# Mutating a minibinder against the spike base protein

The target is the spike base protein (RCAP_Rcc01079 family) from the Rhizobium/Agrobacterium group.

Target sequence: MAPRNQFPSRGSLDSATDAFSIAPNDGADLADVPRAIWVGTGGNVALAMASGNVTLMNVPDGTMLPVRPSRVRATGTTASNMVGLL

Starting minibinder: SSYSFEELEKILEKLAEEIEKKVTDKEQKKRLKKLIKLLEVYISNYYGSSNPNFKKILIEMMEFNRYELEDLLEEVYDEETAEKIIEKIFS

Here is the predicted structure of the unmutated complex.
Amino acid sequence: MAPRNQFPSRGSLDSATDAFSIAPNDGADLADVPRAIWVGTGGNVALAMASGNVTLMNVPDGTMLPVRPSRVRATGTTASNMVGLL
Amino acid sequence: SSYSFEELEKILEKLAEEIEKKVTDKEQKKRLKKLIKLLEVYISNYYGSSNPNFKKILIEMMEFNRYELEDLLEEVYDEETAEKIIEKIFS
């Protein structure tokens, strides 16, 4: 019920997911902190986390990383086609 | 887990070999191999870091996928075997 409609009454189609493209950037935080990052093309992903900067190495193609970083740094990131999920 | 990094790598390699031989469903095999590869990546990052907060995050990331891996292993083997494999990996 309730909600805003909630329910995604959707079957397999989650068209209501808020998401944004990620361009790695050493000088700026992400506009929103995502609940997860989809990594389309694998590689290293350099993250600014609450615990400090960390780099996740050798992420495979098509991976959903359950992380909530404030920034994806350009230095250290070799992965691409990344999307933040809200 | 009471296993060393090298022992865990061997456990996962052996599991991947068994999956390749035993599993005939292409989609089930693909999902299992992807989960095993992702665990290898997380474990490698865990042992390659001295940052305790990052290591804690890596454990949480591994746990995120644990139930799907166990469910798939139960389909390939049986409940008891799946539990033993999971205990070896996640201890």

The structures and binding effects below may be plausible, but all are computed rather than measured.

## Round 1: M61W

Q: What does M61W, in the binder's helix 3, do to the starting design?

A: It is expected to hurt badly. The binder's M61 rests against target P66 and V67, whereas the tryptophan variant cannot be placed reliably. A rigid double ring may not fit where flexible methionine does. The start remains the reference, the best design so far, on which each new round builds.

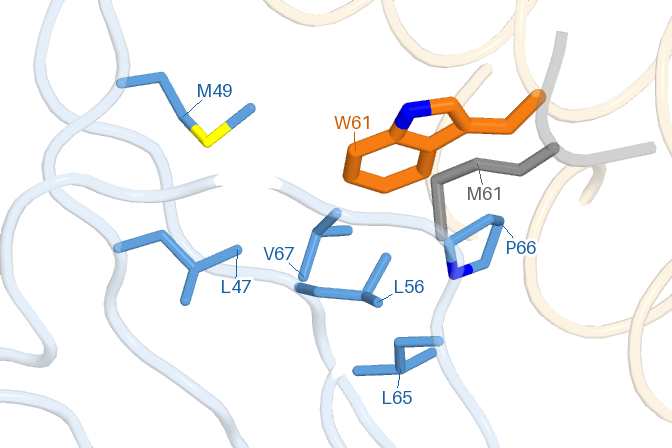
M61W near target L56, P66 and V67, with the old side chain gray, the new one orange and the target's residues blue. The close-ups each come from a single predicted structure, whose polar contacts are dashed; the text follows the consensus of the predictions, so the two can differ.

## Round 2: V41T

Q: How does V41T, in the binder's helix 2, fare?

A: Predicted affinity increases, and this becomes the reference. Valine touches target N58 and P60, while threonine leans on P60. That alone doesn't explain the gain, but threonine keeps valine's shape and adds a hydroxyl, which may suit the loop's polar backbone.

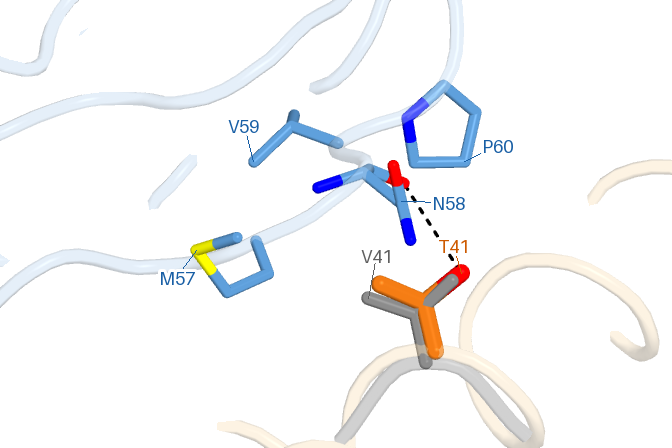
V41T beside target N58 and P60.

## Round 3: L38A

Q: What happens with L38A, a turn earlier in helix 2?

A: The variant is a much poorer predicted binder and is discarded. Leucine lies against target P60 and T63; with alanine, no dependable binding arrangement emerges. A lone methyl group is probably too short to cover that loop.

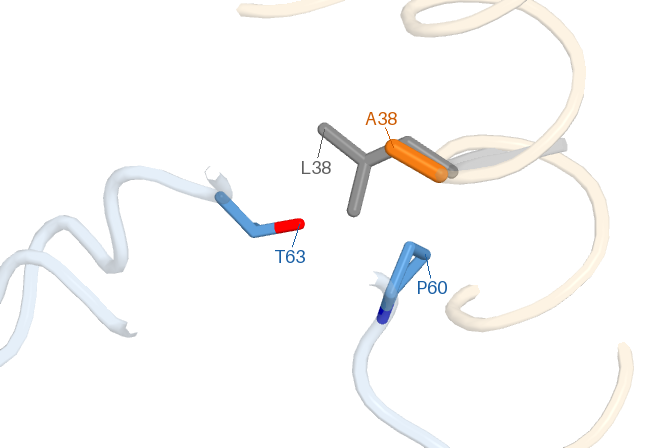
L38A with target P60 and T63.

## Round 4: T41N

Q: And T41N, which trades one small polar residue for another?

A: It is predicted to be very harmful, so T41 stays. Threonine contacts target P60, but the asparagine variant's placement is uncertain. Polarity alone seems insufficient: valine and threonine both offer the proline ring a methyl group, which asparagine lacks.

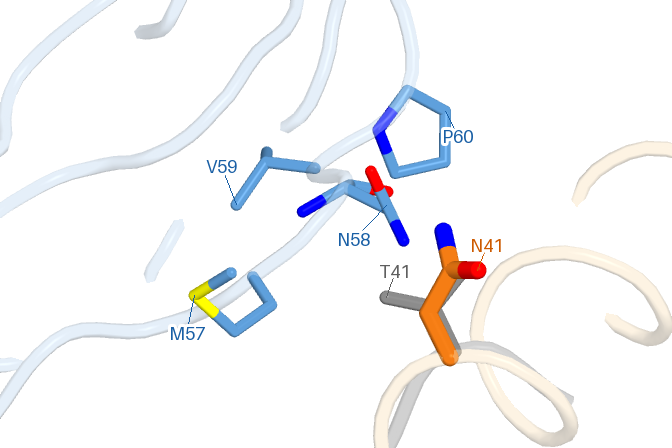
T41N near target N58 and P60, with the variant laid onto the earlier design's pose.

## Round 5: L38Y

Q: What does an aromatic ring do in L38Y?

A: Predicted affinity decreases sharply, and the reference stands. Leucine's fit against target P60 and T63 gives way to a complex that cannot be modelled convincingly. Tyrosine may be too long and rigid for this spot.

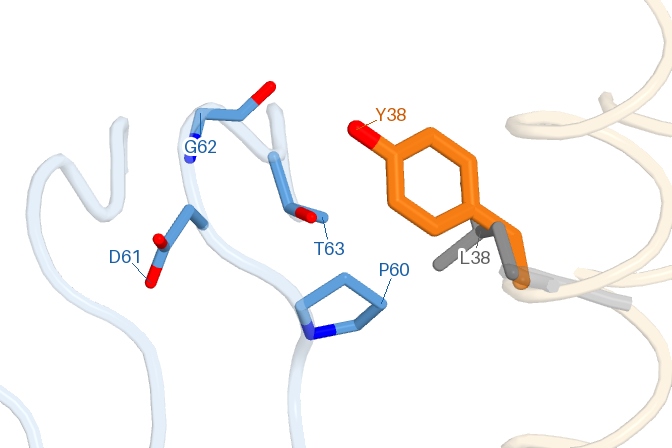
L38Y near target P60 and T63, with the variant superimposed on the earlier design's pose.

## Round 6: T41Y, F54W and L58Y

Q: How do T41Y in helix 2 and F54W and L58Y in helix 3 do together?

A: The set is expected to hurt a great deal and is dropped. In the reference, binder T41 meets target P60, binder F54 covers target V54 and L56, and binder L58 grazes target L56. The variant finds no reliable position. All three side chains grow, so crowding is plausible, but none can be singled out.

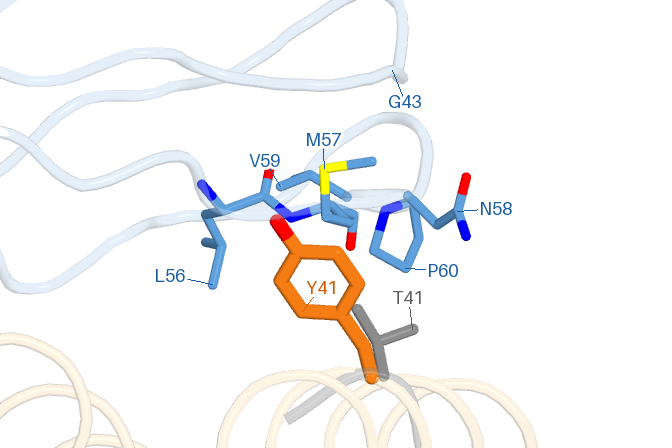
T41Y near target N58 and P60, with the variant overlaid on the earlier design's pose.

## Round 7: L38K

Q: What about a positive charge, with L38K?

A: This is a far poorer predicted binder, and L38 is retained. Leucine gives target P60 and T63 a nonpolar partner, while lysine leaves the docking unresolved. Tucking a charge against that surface would probably cost favorable interactions with water.

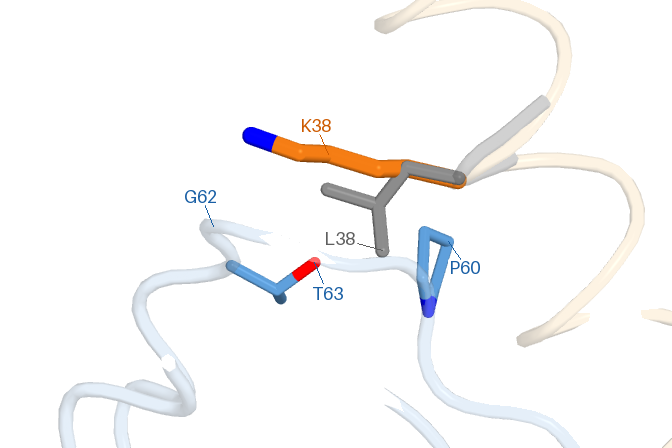
L38K near target P60 and T63, with the variant laid onto the earlier design's pose.

## Round 8: K34H

Q: How does K34H, further back along helix 2, turn out?

A: Predicted affinity increases greatly, making this the new reference. Lysine hydrogen-bonds to the backbone of target G62. Histidine keeps that bond, adds one to target T63 and nestles against T63 as well. Its compact ring probably suits the loop's edge by supplying both polar atoms and a flat surface.

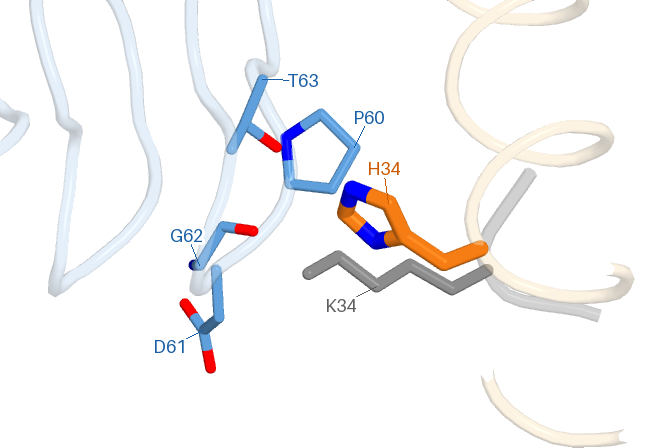
K34H beside target G62 and T63.

## Round 9: N45Q

Q: What comes of lengthening a helix 2 side chain with N45Q?

A: The mutation is predicted to be highly harmful and is not kept. Asparagine touches target L56 and M57 and hydrogen-bonds to the M57 backbone. Glutamine keeps the M57 interactions but loses L56. Binder H34 also loses its bond to target G62, and binder T41 its contact with target P60, suggesting that the extra carbon nudges the helix out of place.

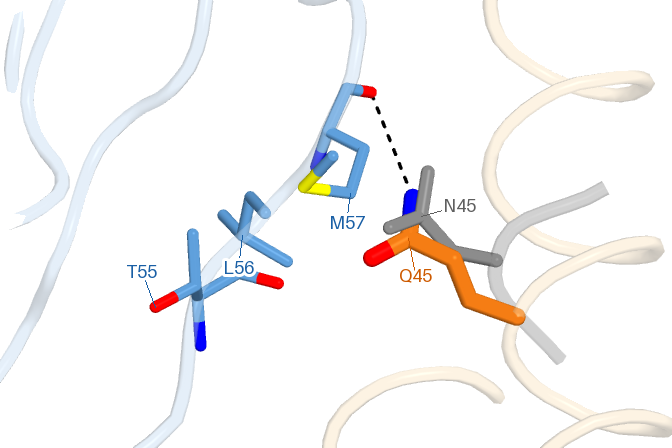
N45Q with target L56 and M57.

## Round 10: Y42F

Q: What is the effect of removing a helix 2 hydroxyl with Y42F?

A: It is expected to hurt considerably, so Y42 remains. Tyrosine sits against target L56, whereas phenylalanine meets target L65. Binder M61 loses its own contact with L65, and binder H34 its hydrogen bond to target T63. The hydroxyl may help orient the ring, though the contacts don't show how.

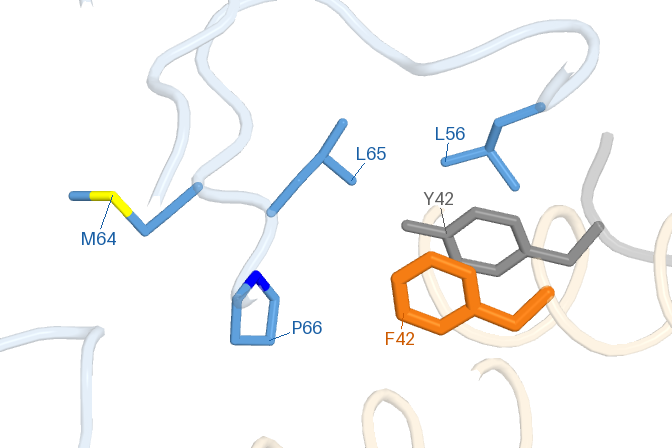
Y42F near target L56 and L65.

## Round 11: L38P

Q: How does the binder respond to L38P?

A: Predicted affinity decreases steeply, and the reference is unchanged. Proline keeps leucine's contact with target T63 but not with P60. The binder settles differently, and its H34 loses hold of target G62 and T63. Proline cannot donate a backbone hydrogen bond, so it probably distorts helix 2.

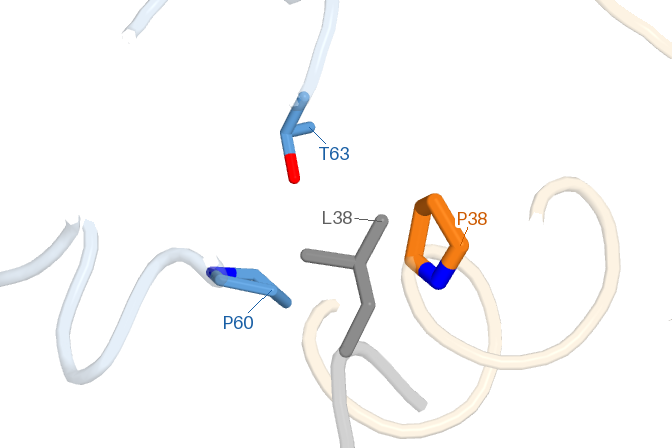
L38P with target P60 and T63.

## Round 12: M61F

Q: What does M61F do in helix 3?

A: It gives a much poorer predicted binder, so M61 stays. Methionine now spans target L56, L65, P66 and V67. Phenylalanine misses L65, and binder H34 loses its hydrogen bond to target T63. Together with the tryptophan result, this suggests that a pliable chain fits the hydrophobic patch better than a ring.

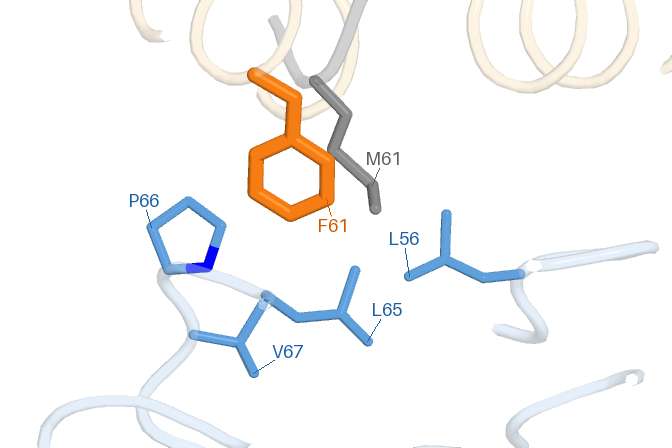
M61F among target L56, L65, P66 and V67.

## Round 13: F54A

Q: What follows from F54A, earlier in helix 3?

A: It is predicted to be very harmful and is set aside. Phenylalanine covers target V54 and L56, but alanine reaches only V54. Binder N51 gains a hydrogen bond to the backbone of target N53, yet binder H34 loses its bonds to target G62 and T63, and binder M61 leaves target L65. The ring likely helps seat the whole interface.

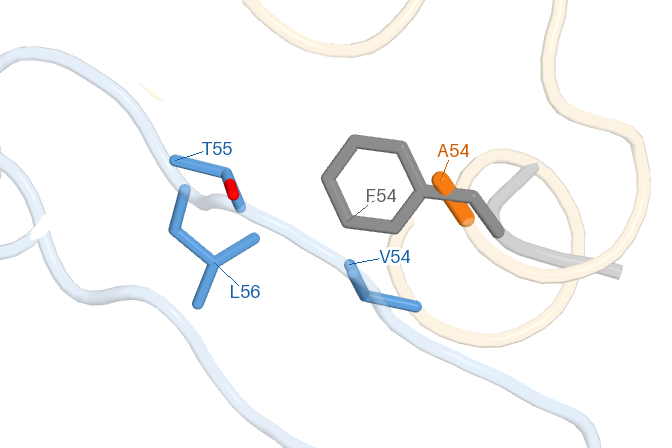
F54A over target V54, T55 and L56.

## Round 14: L38I, F54A and L69I

Q: How do L38I, F54A and L69I fare as a set?

A: Predicted affinity decreases greatly, and none is carried forward. Binder I38 keeps target T63 but loses P60, binder A54 again loses target L56, and binder position 69 stays off the interface. Binder H34 lets go of target T63, and binder T41 loses a hydrogen bond that the reference makes to the target N58 backbone.

There are gains: binder H34 and N53 bond to the backbones of target D61 and S51, respectively, and binder L58 meets target L56. Since F54A alone is predicted to be very harmful, this says little about either isoleucine.

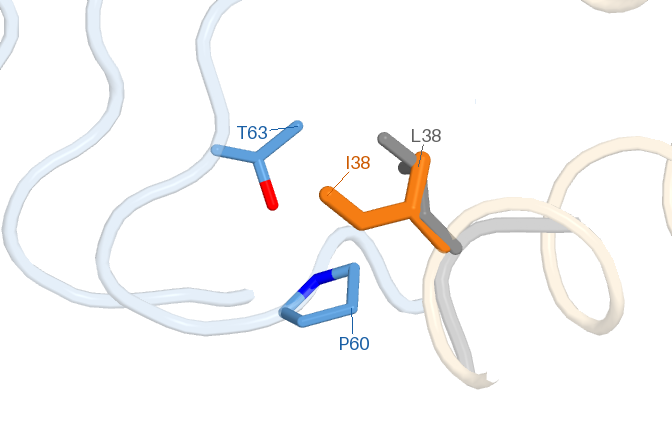
L38I beside target P60 and T63.

## Round 15: H34I

Q: What about a nonpolar side chain, with H34I?

A: It is expected to hurt severely, and H34 is kept. Histidine hydrogen-bonds to target G62 and T63, while the isoleucine variant yields no trustworthy complex. Isoleucine's side chain cannot bond to the G62 backbone as lysine and histidine do, which may be the reason.

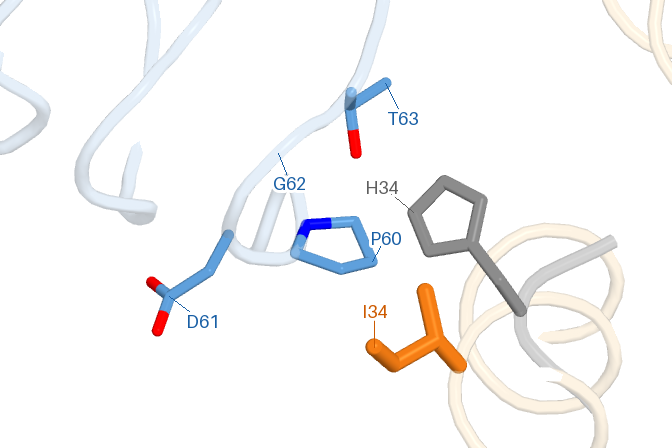
H34I near target G62 and T63.

## Round 16: I57L, L58I and Y67G

Q: What do I57L, L58I and Y67G, all in helix 3, do together?

A: They make a better predicted binder, which becomes the reference. Binder I57 only brushes target M49 and S51, whereas leucine settles against target M49 and V67. Binder position 58 still just grazes target L56, and binder position 67 has no lasting contact before or after. Meanwhile, binder L38 loses target P60 and binder M61 loses target L65. Leucine's different branching may fill the hydrophobic patch better, but no variant isolates its contribution.

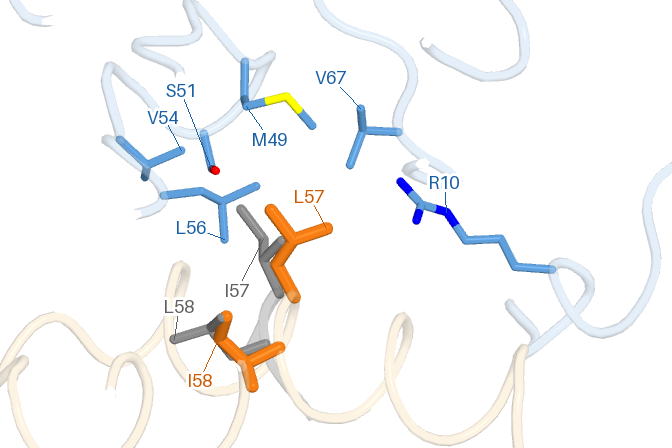
I57L and L58I near target M49, S51, L56 and V67.

## Round 17: L38M

Q: How does a flexible chain do in L38M?

A: Predicted affinity decreases, so leucine stays. Both side chains touch target T63, and binder M61 even regains target L65. The contacts leave the decline unexplained, though methionine's greater flexibility may make it costlier to hold in place.

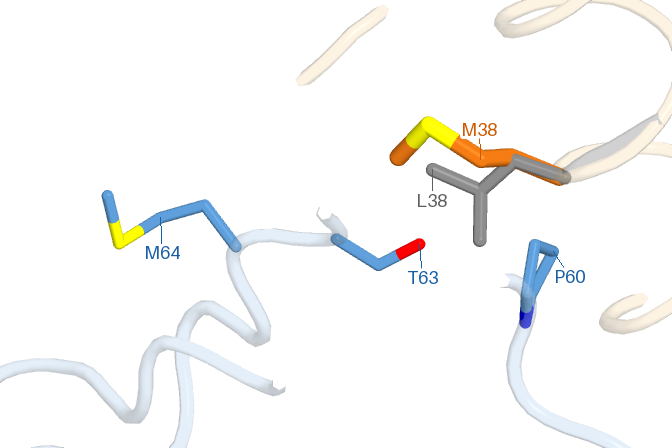
L38M near target P60, T63 and M64.

## Round 18: N45Y, I58F and E60D

Q: What is the outcome of combining N45Y, I58F and E60D?

A: The combination is predicted to be very harmful and is discarded. In the reference, binder N45 touches target L56 and bonds to the target M57 backbone, binder I58 skims L56, and binder E60 has no consistent partner. The variant cannot be docked with any certainty. Losing asparagine's amide or crowding L56 with rings could be responsible, but the effects cannot be separated.

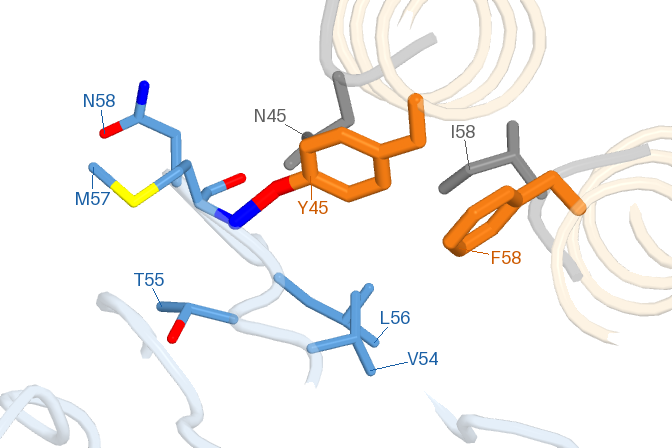
N45Y and I58F near target L56 and M57.

## Round 19: L38V

Q: What does a shorter branched side chain do in L38V?

A: It is expected to hurt, and the reference holds. Valine touches target T63 just as leucine does, but the neighbors rearrange. Binder H34 gains a bond to the target D61 backbone while no longer resting against T63, and binder M61 regains target L65. Binder T41 loses its bond to target N58, and binder L57 leaves target M49. Leucine's length may help set the spacing between helix and target.

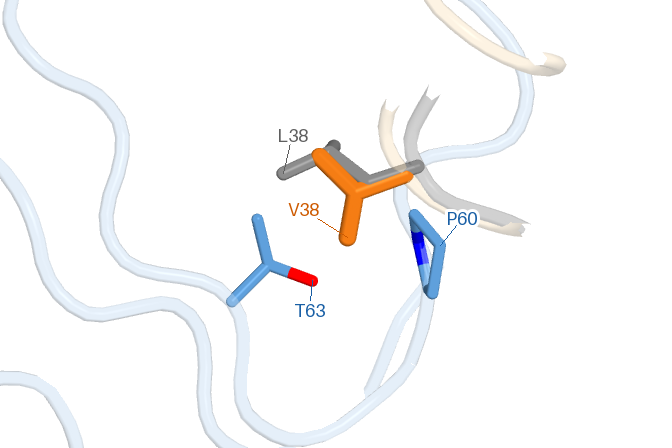
L38V with target P60 and T63.

## The final design

The best design is the one from round 16, carrying K34H, V41T, I57L, L58I and Y67G. It is a far better predicted binder than the start, and its interface is modelled with confidence.

Final sequence: SSYSFEELEKILEKLAEEIEKKVTDKEQKKRLKHLIKLLETYISNYYGSSNPNFKKLIIEMMEFNRGELEDLLEEVYDEETAEKIIEKIFS

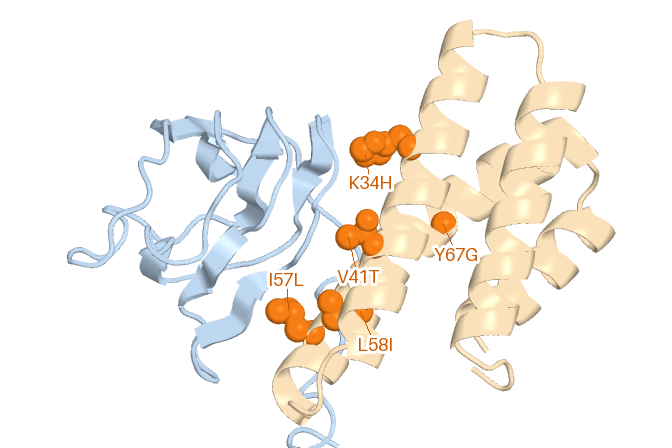
The final complex, with the target pale blue, the binder pale orange and the side chains that differ from the start as orange spheres.

## What this target wants

Along the binder's helix 2, the predictions favor compact hydrogen-bonding side chains facing the target's loop: H34 for target G62 and T63, T41 for target P60 and the N58 backbone, and N45 for the target M57 backbone. Among them, leucine at binder position 38 outperforms every replacement tried, and tyrosine at 42 beats phenylalanine. Binder K37 also rests against target P60, but is untested.

Along helix 3, the predictions favor hydrophobic coverage: binder F54 over target V54, T55 and L56, and flexible binder M61 against target L56, P66 and V67. Binder L57 reaches target M49 and V67, though its support comes only from a combined change. Binder N53 against target S51, and binder F64 against target G11, L13 and P66, also contribute contacts but are never varied.

The changes to avoid, by these predictions, are rings at binder position 61, alanine at 54, a nonpolar replacement like isoleucine at 34, asparagine at 41, a longer amide at 45, and alanine, tyrosine, lysine or proline at 38.